Mutating a nanobody against a bacterial plasmid stabilization protein

Target, a bacterial plasmid stabilization protein: MIQLVWTHTFARTARRFLKRTPHLRGEFEHTLRQLEEDPSHPKLRLHPLKGKLAGKHAVSLTYSHRIVLILALEDDQIILLDVGTHDQAYR

Starting nanobody, numbered sequentially along the chain: QVQLVESGGGLAKPGGSLRLSCVATGTISGNYIGGWYRQAPGKDRELVAEIKSRSVTKYADSVKGRFTISRDDAKNAVYLQMSDLKSEDTAVYYCNIYVYILRGGEIYDTDYWGQGTRVTVSS

Modelled complex:
């Protein structure tokens, strides 16, 4: 079981995301649960990021939305950094 | 209801060590960020250290290399190991635990503060 570690930045961007897209609240909760159960699950499309975000990963929340994170799997942890549209989440 | 019990403060000499402990009574649901803050007389409360996980920590510049924050989730505890103490470290130290809970598609947050433990560093 993976522990999801929240950051203040993730909490702030998640609140904004959930307020702007209330129809995605269920998918958001499901995606976080899936990360806890199996971060390698194919539907998550876990992948490394490049450039300014090197060392970070993303998972798909929807076709156009991503969660940005750091894997710390040696400690059974994932650090949540940001959520938003593809352009917003990868800035 | 969560209450934080702080211990480990007291009198130390310059160059000495103290270990502060903060134990939560009750169950902490969700993910939390642990922290230690301090307030010297006549000054604002300032962050000393925070810990988001065993491997994700942050320190005030004035204590880097001298203080170490840690946590023991089995005991619901956050610790501050203070070494090479200086007179400037004299303050009341407060434990903080900040909790985020996702429920029903909404994010709730709550923080908990201890009552403070006094650390005095004097020759």
């Amino acid at each position: 079981m993976i522990q999801l570690v929240w950051t203040h930045t993730f909490a702030r961007t998640a609140r904004r995301f959930l307020k702007r897209t209330p129809h995605l609240r269920g998918e958001f909760e499901h995606t976080l649960r899936q990360l806890e159960e199996d971060p390698s699950h194919p539907k998550l499309r876990l992948h490394p990021l490049k450039g300014k975000l090197a060392g970070k990963h993303a998972v798909s929340l929807t076709y156009s939305h991503r969660i940005v994170l750091i894997l710390a799997l040696e400690d059974d942890q994932i650090i949540l950094l940001d959520v938003g549209t593809h352009d917003q989440a990868y800035r | 209801q969560v209450q934080l019990v702080e211990s480990g403060g007291g009198l130390a000499k310059p160059g000495g060590s103290l270990r502060l402990s903060c134990v939560a009574t009750g169950t902490i649901s969700g993910n939390y960020i642990g922290g230690w803050y301090r307030q010297a007389p006549g000054k604002d409360r300032e962050l000393v250290a925070e810990i988001k996980s065993r491997s994700v920590t942050k320190y005030a510049d004035s204590v880097k290399g001298r203080f170490t924050i840690s946590r023991d989730d089995a005991k619901n505890a956050v610790y501050l190991q203070m070494s090479d103490l200086k007179s400037e470290d004299t303050a009341v130290y407060y434990c903080n635990i900040y909790v985020y809970i996702l429920r029903g598609g909404e994010i709730y947050d709550t923080d908990y503060w201890g009552q403070g433990t006094r650390v005095t560093v004097s020759s």

Every structure and outcome here is a computer model's prediction, not a laboratory measurement.

Round 1. What does Y100R/R103M/I107R do to CDR3 of the starting design, our baseline? Prediction: the variant ranks far lower, with no reliable binding pose. Tyr100 and Ile107 originally lie against target Trp6 and a helix bearing Arg15, while binder Arg103 only grazes target Glu29. Replacing two largely nonpolar side chains with positive charges near Arg15 probably suits this surface poorly, though no mutation is tested alone.

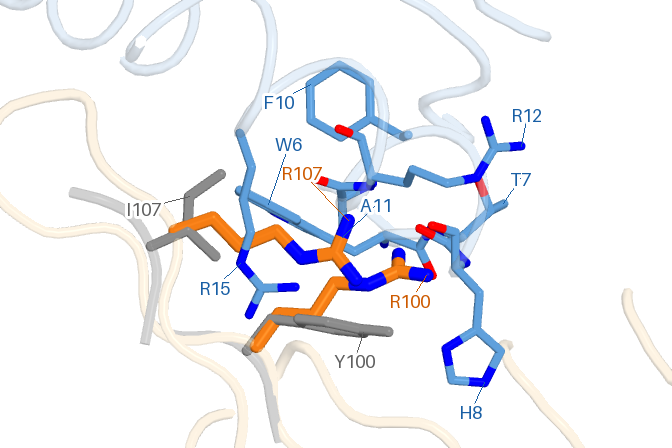
I107R and Y100R are laid onto the earlier pose near target Trp6, His8 and Arg15, with old side chains gray, new ones orange and target residues blue. In every panel, a dashed line is a polar contact in that particular model; the text counts only contacts that most of the models share.

Round 2. How does K52L in CDR2 fare? Prediction: it ranks higher and becomes the baseline. Lysine rests against target Thr7, whereas leucine meets Ile79 on a target strand, plausibly a better match between two hydrophobic side chains. The pose also shifts: binder Ile33 moves from target His8 to Val5 and Thr7, and binder Ser53 gains a hydrogen bond to target Asp75.

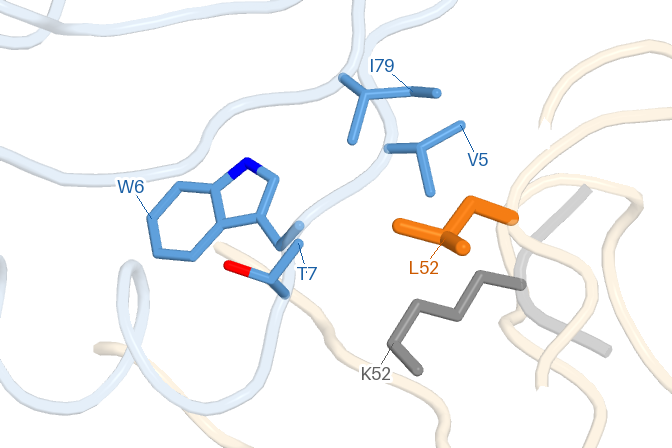
K52L is shown with target Val5, Thr7 and Ile79.

Round 3. What happens when N31E puts an acid in CDR1? Prediction: the design ranks lower. Asparagine leans on target Gln3; glutamate adds hydrogen bonds to Gln3 and Gln77 and touches Val5. Binder Ser53 loses its packing against target Asp75, but the contacts do not clearly explain the decline.

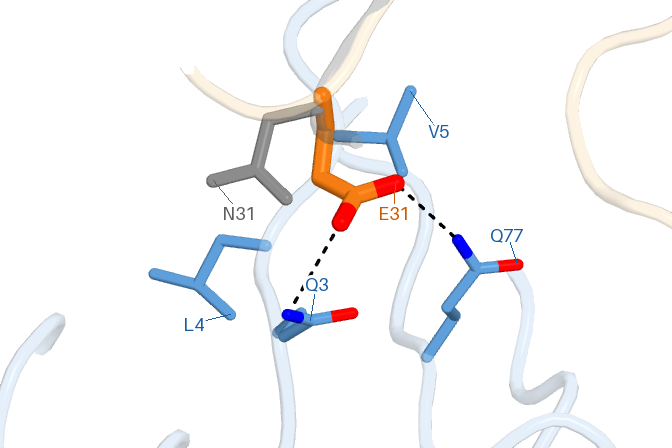
N31E is shown with target Gln3, Val5 and Gln77.

Round 4. Where does R54K/Y98Q/G105W land? Prediction: lower than the baseline. Lys54 makes a backbone hydrogen bond to target Asp75, which arginine only brushes. Trp105 trades glycine's backbone hydrogen bond to target Arg25 for packing. Gln98 hardly reaches target His8, whereas tyrosine covers both Thr7 and His8. Losing that ring may matter, but the mutations cannot be separated.

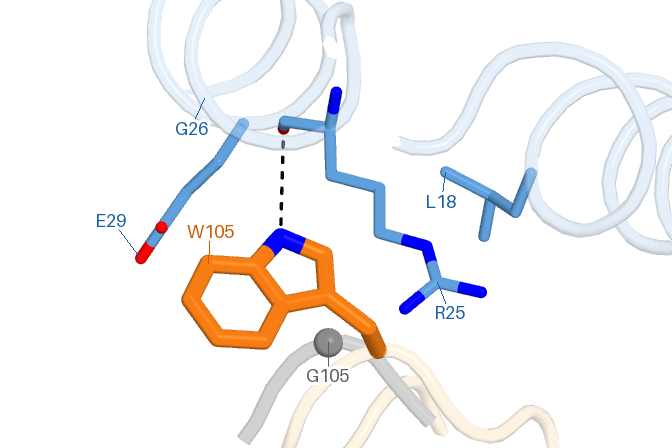
G105W is shown with target Leu18, Arg25 and Glu29.

Round 5. Does S55A/E106Q/Y108I change the standing? Prediction: it ranks about level, and the baseline stays. Ala55 gives up serine's hydrogen bonds to target Glu74 and Asp75, while binder positions 106 and 108 have little target contact before or after. The pose shifts, and a new hydrogen bond from binder Glu50 to target His8 may offset some of the loss.

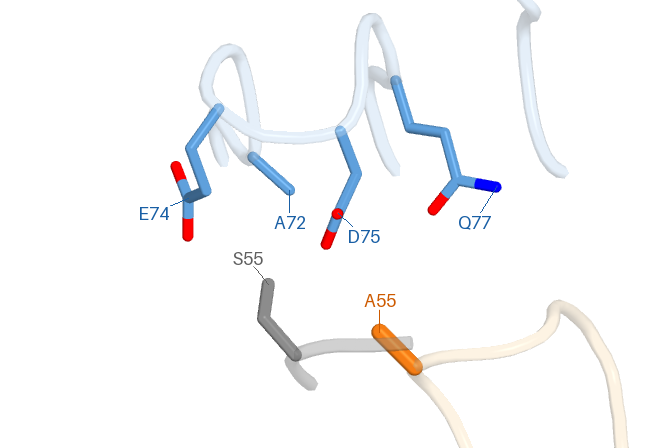
S55A is shown with target Glu74, Asp75 and Gln77.

Round 6. What about Y32K in CDR1? Prediction: this ranks lower. Tyrosine only skims target Val5, and lysine finds no lasting partner. Elsewhere, binder Ser53 and Tyr98 lose packing against target Asp75 and Thr7, respectively. The ring may help support the binder's own loops.

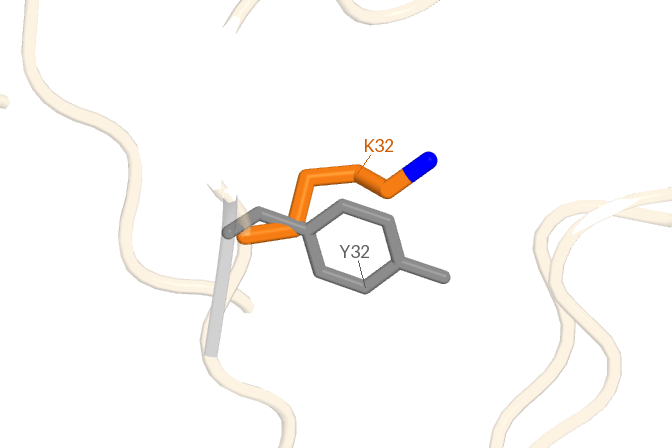
Y32K is shown with no target residue close enough to draw.

Round 7. How does CDR3 respond to G104R? Prediction: the ranking is essentially unchanged, so glycine stays. Glycine has no persistent target contact, and arginine merely grazes target Glu29. Opposite charges apparently offer little when they meet so loosely.

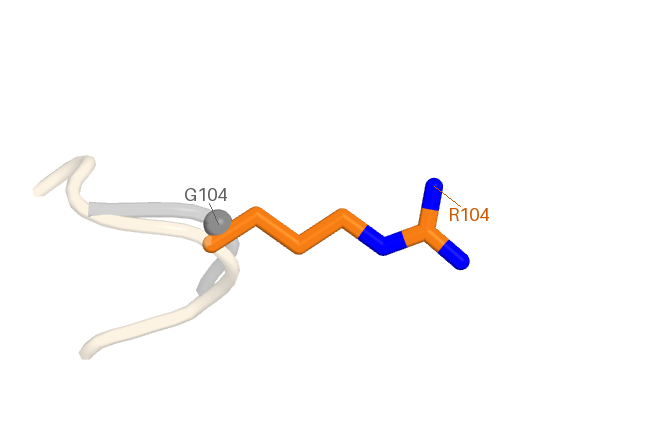
G104R is shown with no target residue near enough to include.

Round 8. What follows from Y98H/L102D/D111N, all in CDR3? Prediction: a rough tie, leaving the baseline in place. His98 keeps contact with target His8 but loses Thr7, and Asn111 drops aspartate's hydrogen bond to His8. Asp102 touches target Trp6, as leucine does, but brings a negative charge near Glu29. New hydrogen bonds from binder Gly30 to target Gln77 and binder Tyr100 to target His8 may compensate.

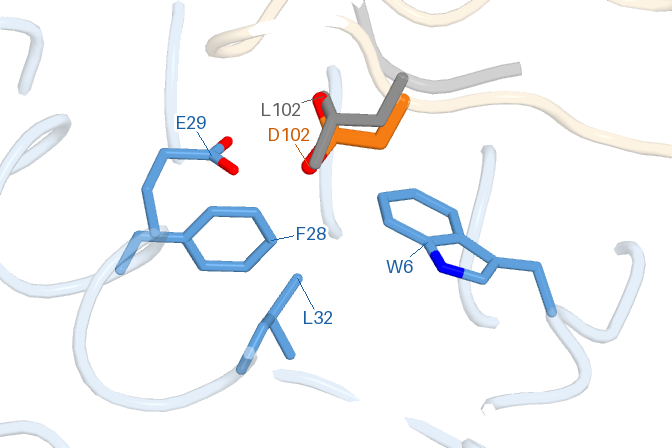
L102D is shown with target Trp6, Phe28, Glu29 and Leu32.

Round 9. How much does L102I, a swap between isomers, matter? Prediction: it ranks far lower. Both side chains touch target Trp6, but binder Tyr100 loses its hydrogen bond to that residue, and binder Ser53 loses packing against target Asp75. Isoleucine branches closer to the backbone and may strain CDR3, although the contacts hardly account for so large a fall.

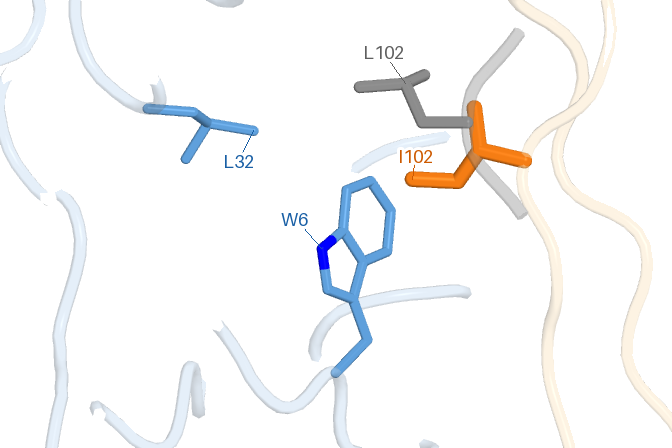
L102I is shown with target Trp6 and Leu32.

Round 10. What comes of G30S in CDR1? Prediction: the design ranks higher, and Ser30 joins Leu52 in the baseline. Glycine makes no stable target contact, while serine forms a hydrogen bond to Gln3 on the target's first strand. A small hydroxyl appears to suit this polar spot.

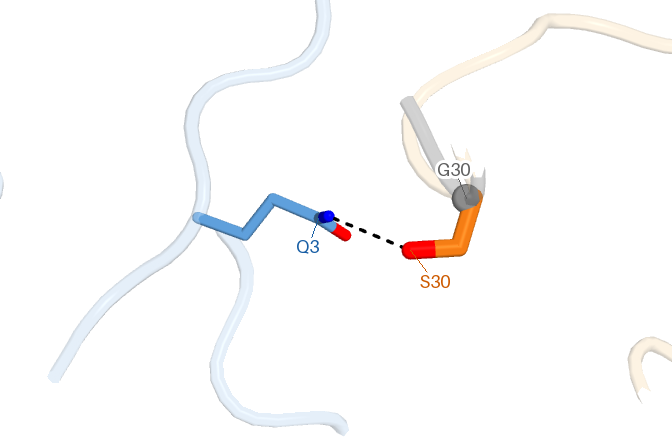
G30S is shown with target Gln3.

Round 11. How does I33F/L102I/D109N compare? Prediction: it ranks far lower. Phe33 sits against target His8 instead of Val5 and Thr7, and binder Leu52 leaves target Ile79. Asn109 reduces a salt bridge with target Arg15 to a hydrogen bond. Ile102 reaches target Phe28 and Glu29 as well as Trp6, yet remains a suspect given round 9.

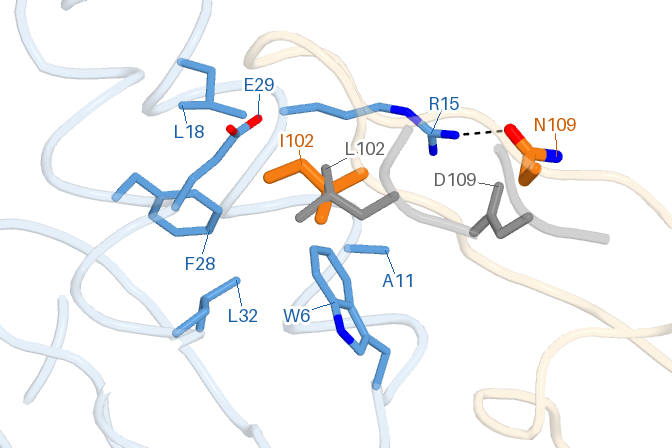
L102I and D109N are shown with target Trp6, Arg15, Phe28 and Glu29.

Round 12. What does Y98L do in CDR3? Prediction: it ranks lower. Leucine retains target His8 but loses Thr7, the pose shifts, and binder Ser30 loses its hydrogen bond to target Gln3. A flat ring may seat the binder better here, consistent with histidine appearing in a tie and glutamine in a decline.

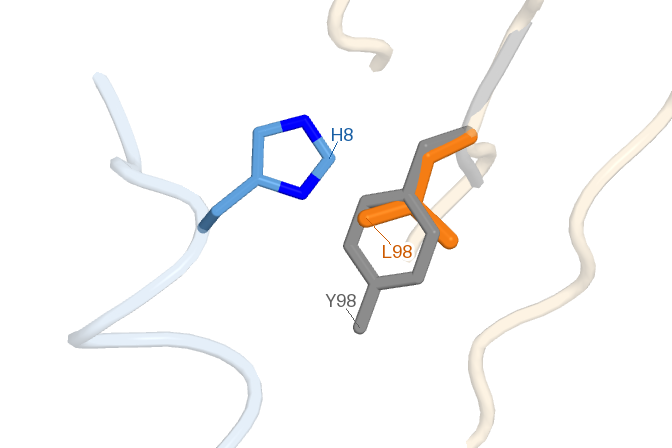
Y98L is shown at target His8, with the old binder laid onto the new pose.

Round 13. How does N31M fare in CDR1? Prediction: lower than the baseline. Methionine lies against target Gln3 just as asparagine does, but the neighboring binder Ser30 no longer hydrogen-bonds to it. Losing the bond gained in round 10 is a plausible cause.

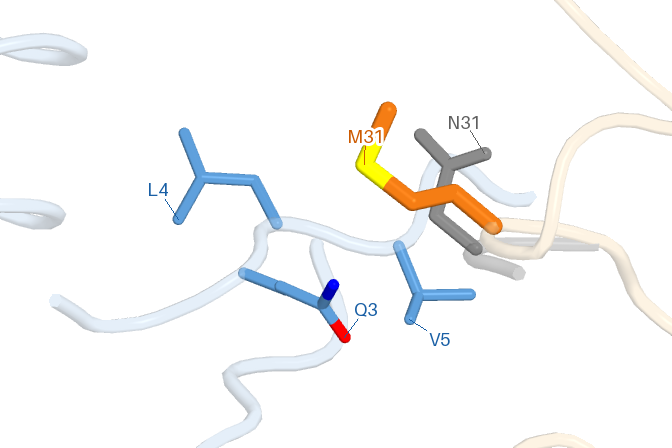
N31M is shown with target Gln3, Leu4 and Val5.

Round 14. What if I107V shortens a CDR3 side chain? Prediction: the two rank about the same, and isoleucine stays. Valine keeps the contact with target Trp6 and Arg15, including the backbone hydrogen bond to Arg15, and exchanges Ala14 for Ala11. Either branched hydrophobic residue seems to fit beside this helix.

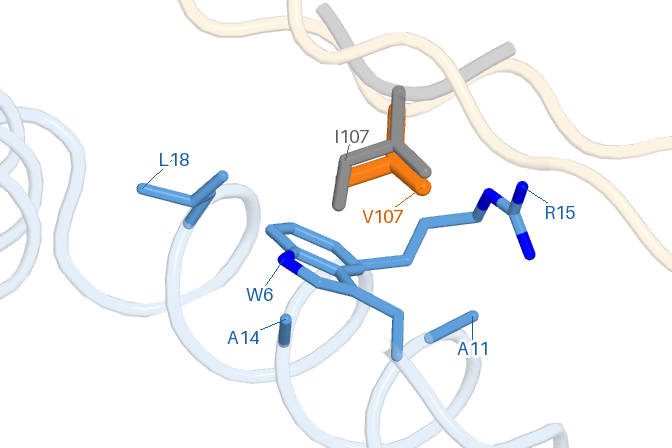
I107V is shown with target Trp6, Ala11, Ala14 and Arg15.

Round 15. Where does N31E/L102F/D109E place the design? Prediction: it ranks far higher, and all three mutations enter the baseline. Phe102 extends beyond leucine's contact with target Trp6 to Phe28, Glu29 and Leu32 on a helix. Glu31 hydrogen-bonds to target Gln3 and touches Val5, while Glu109 gives up aspartate's salt bridge to target Arg15. An aromatic ring filling a largely hydrophobic patch is an attractive explanation, especially as N31E alone ranks lower in round 3. But that baseline lacks Ser30, and nothing isolates Phe102.

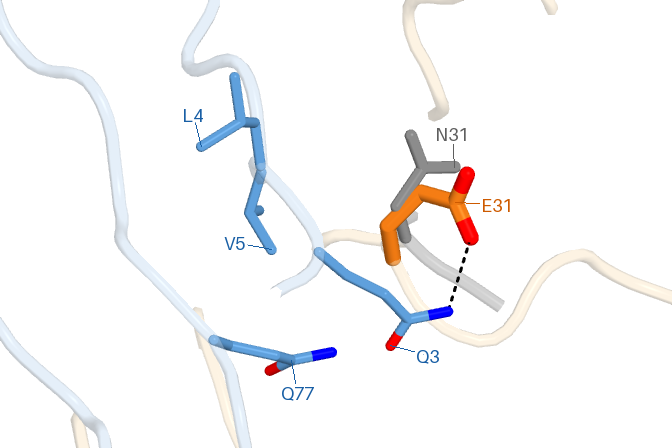
N31E is shown with target Gln3, Leu4, Val5 and Gln77.

Round 16. What does S30K do in CDR1? Prediction: the ranking barely moves, so serine stays. Lysine loses the hydrogen bond to target Gln3 but keeps the backbone bond to Gln77 that appears in round 15. With binder Glu31 also bonded to Gln3, the hydroxyl may now matter less.

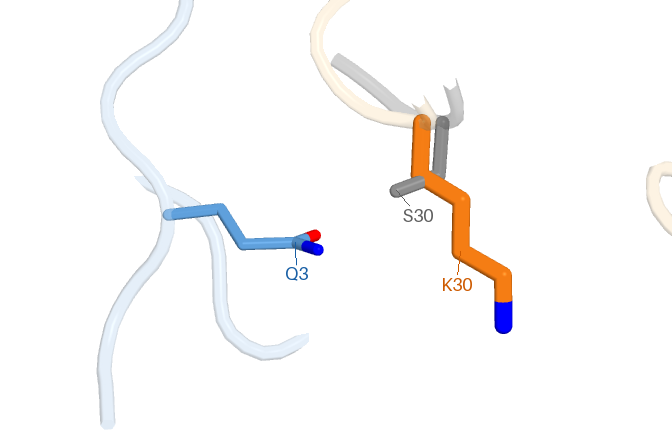
S30K is shown with target Gln3.

The best design comes from round 15 and carries G30S/N31E/K52L/L102F/D109E. It ranks far higher than the start, with a confidently predicted interface.

Final sequence: QVQLVESGGGLAKPGGSLRLSCVATGTISSEYIGGWYRQAPGKDRELVAEILSRSVTKYADSVKGRFTISRDDAKNAVYLQMSDLKSEDTAVYYCNIYVYIFRGGEIYETDYWGQGTRVTVSS

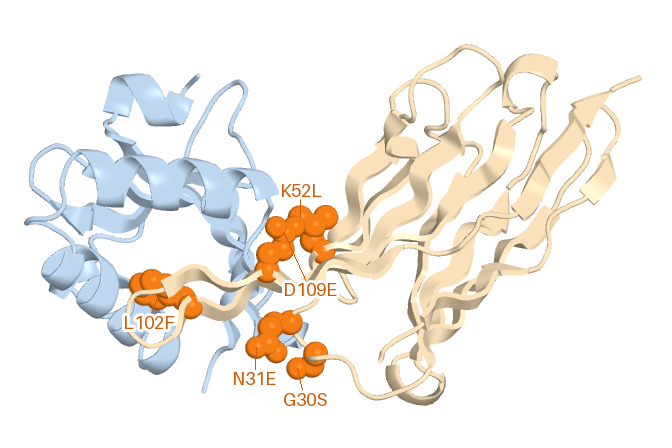
The final complex shows the target in pale blue and the binder in pale orange, with side chains that differ from the start as orange spheres.

What, then, does this target want? The predictions favor aromatic and hydrophobic side chains from CDR3 around target Trp6: binder Tyr98 and Tyr100 at target Thr7 and His8, isoleucine or valine at binder position 107, and Phe102 reaching target Phe28 and Leu32, though that ring is tested only in combination. Along the target's strands, binder Ile33 covers Val5, and binder Leu52 and Val56 cover Ile79.

Polar groups suit the edges. Binder Ser30 and Glu31 meet target Gln3, and binder Ser53, Arg54 and Ser55 engage target Asp75, although Ser55 appears replaceable. The predictions argue against isoleucine at binder position 102, leucine at 98, lysine at 32, methionine at 31, glutamate at 31 as a lone change before Ser30, and the combination placing arginines at 100 and 107.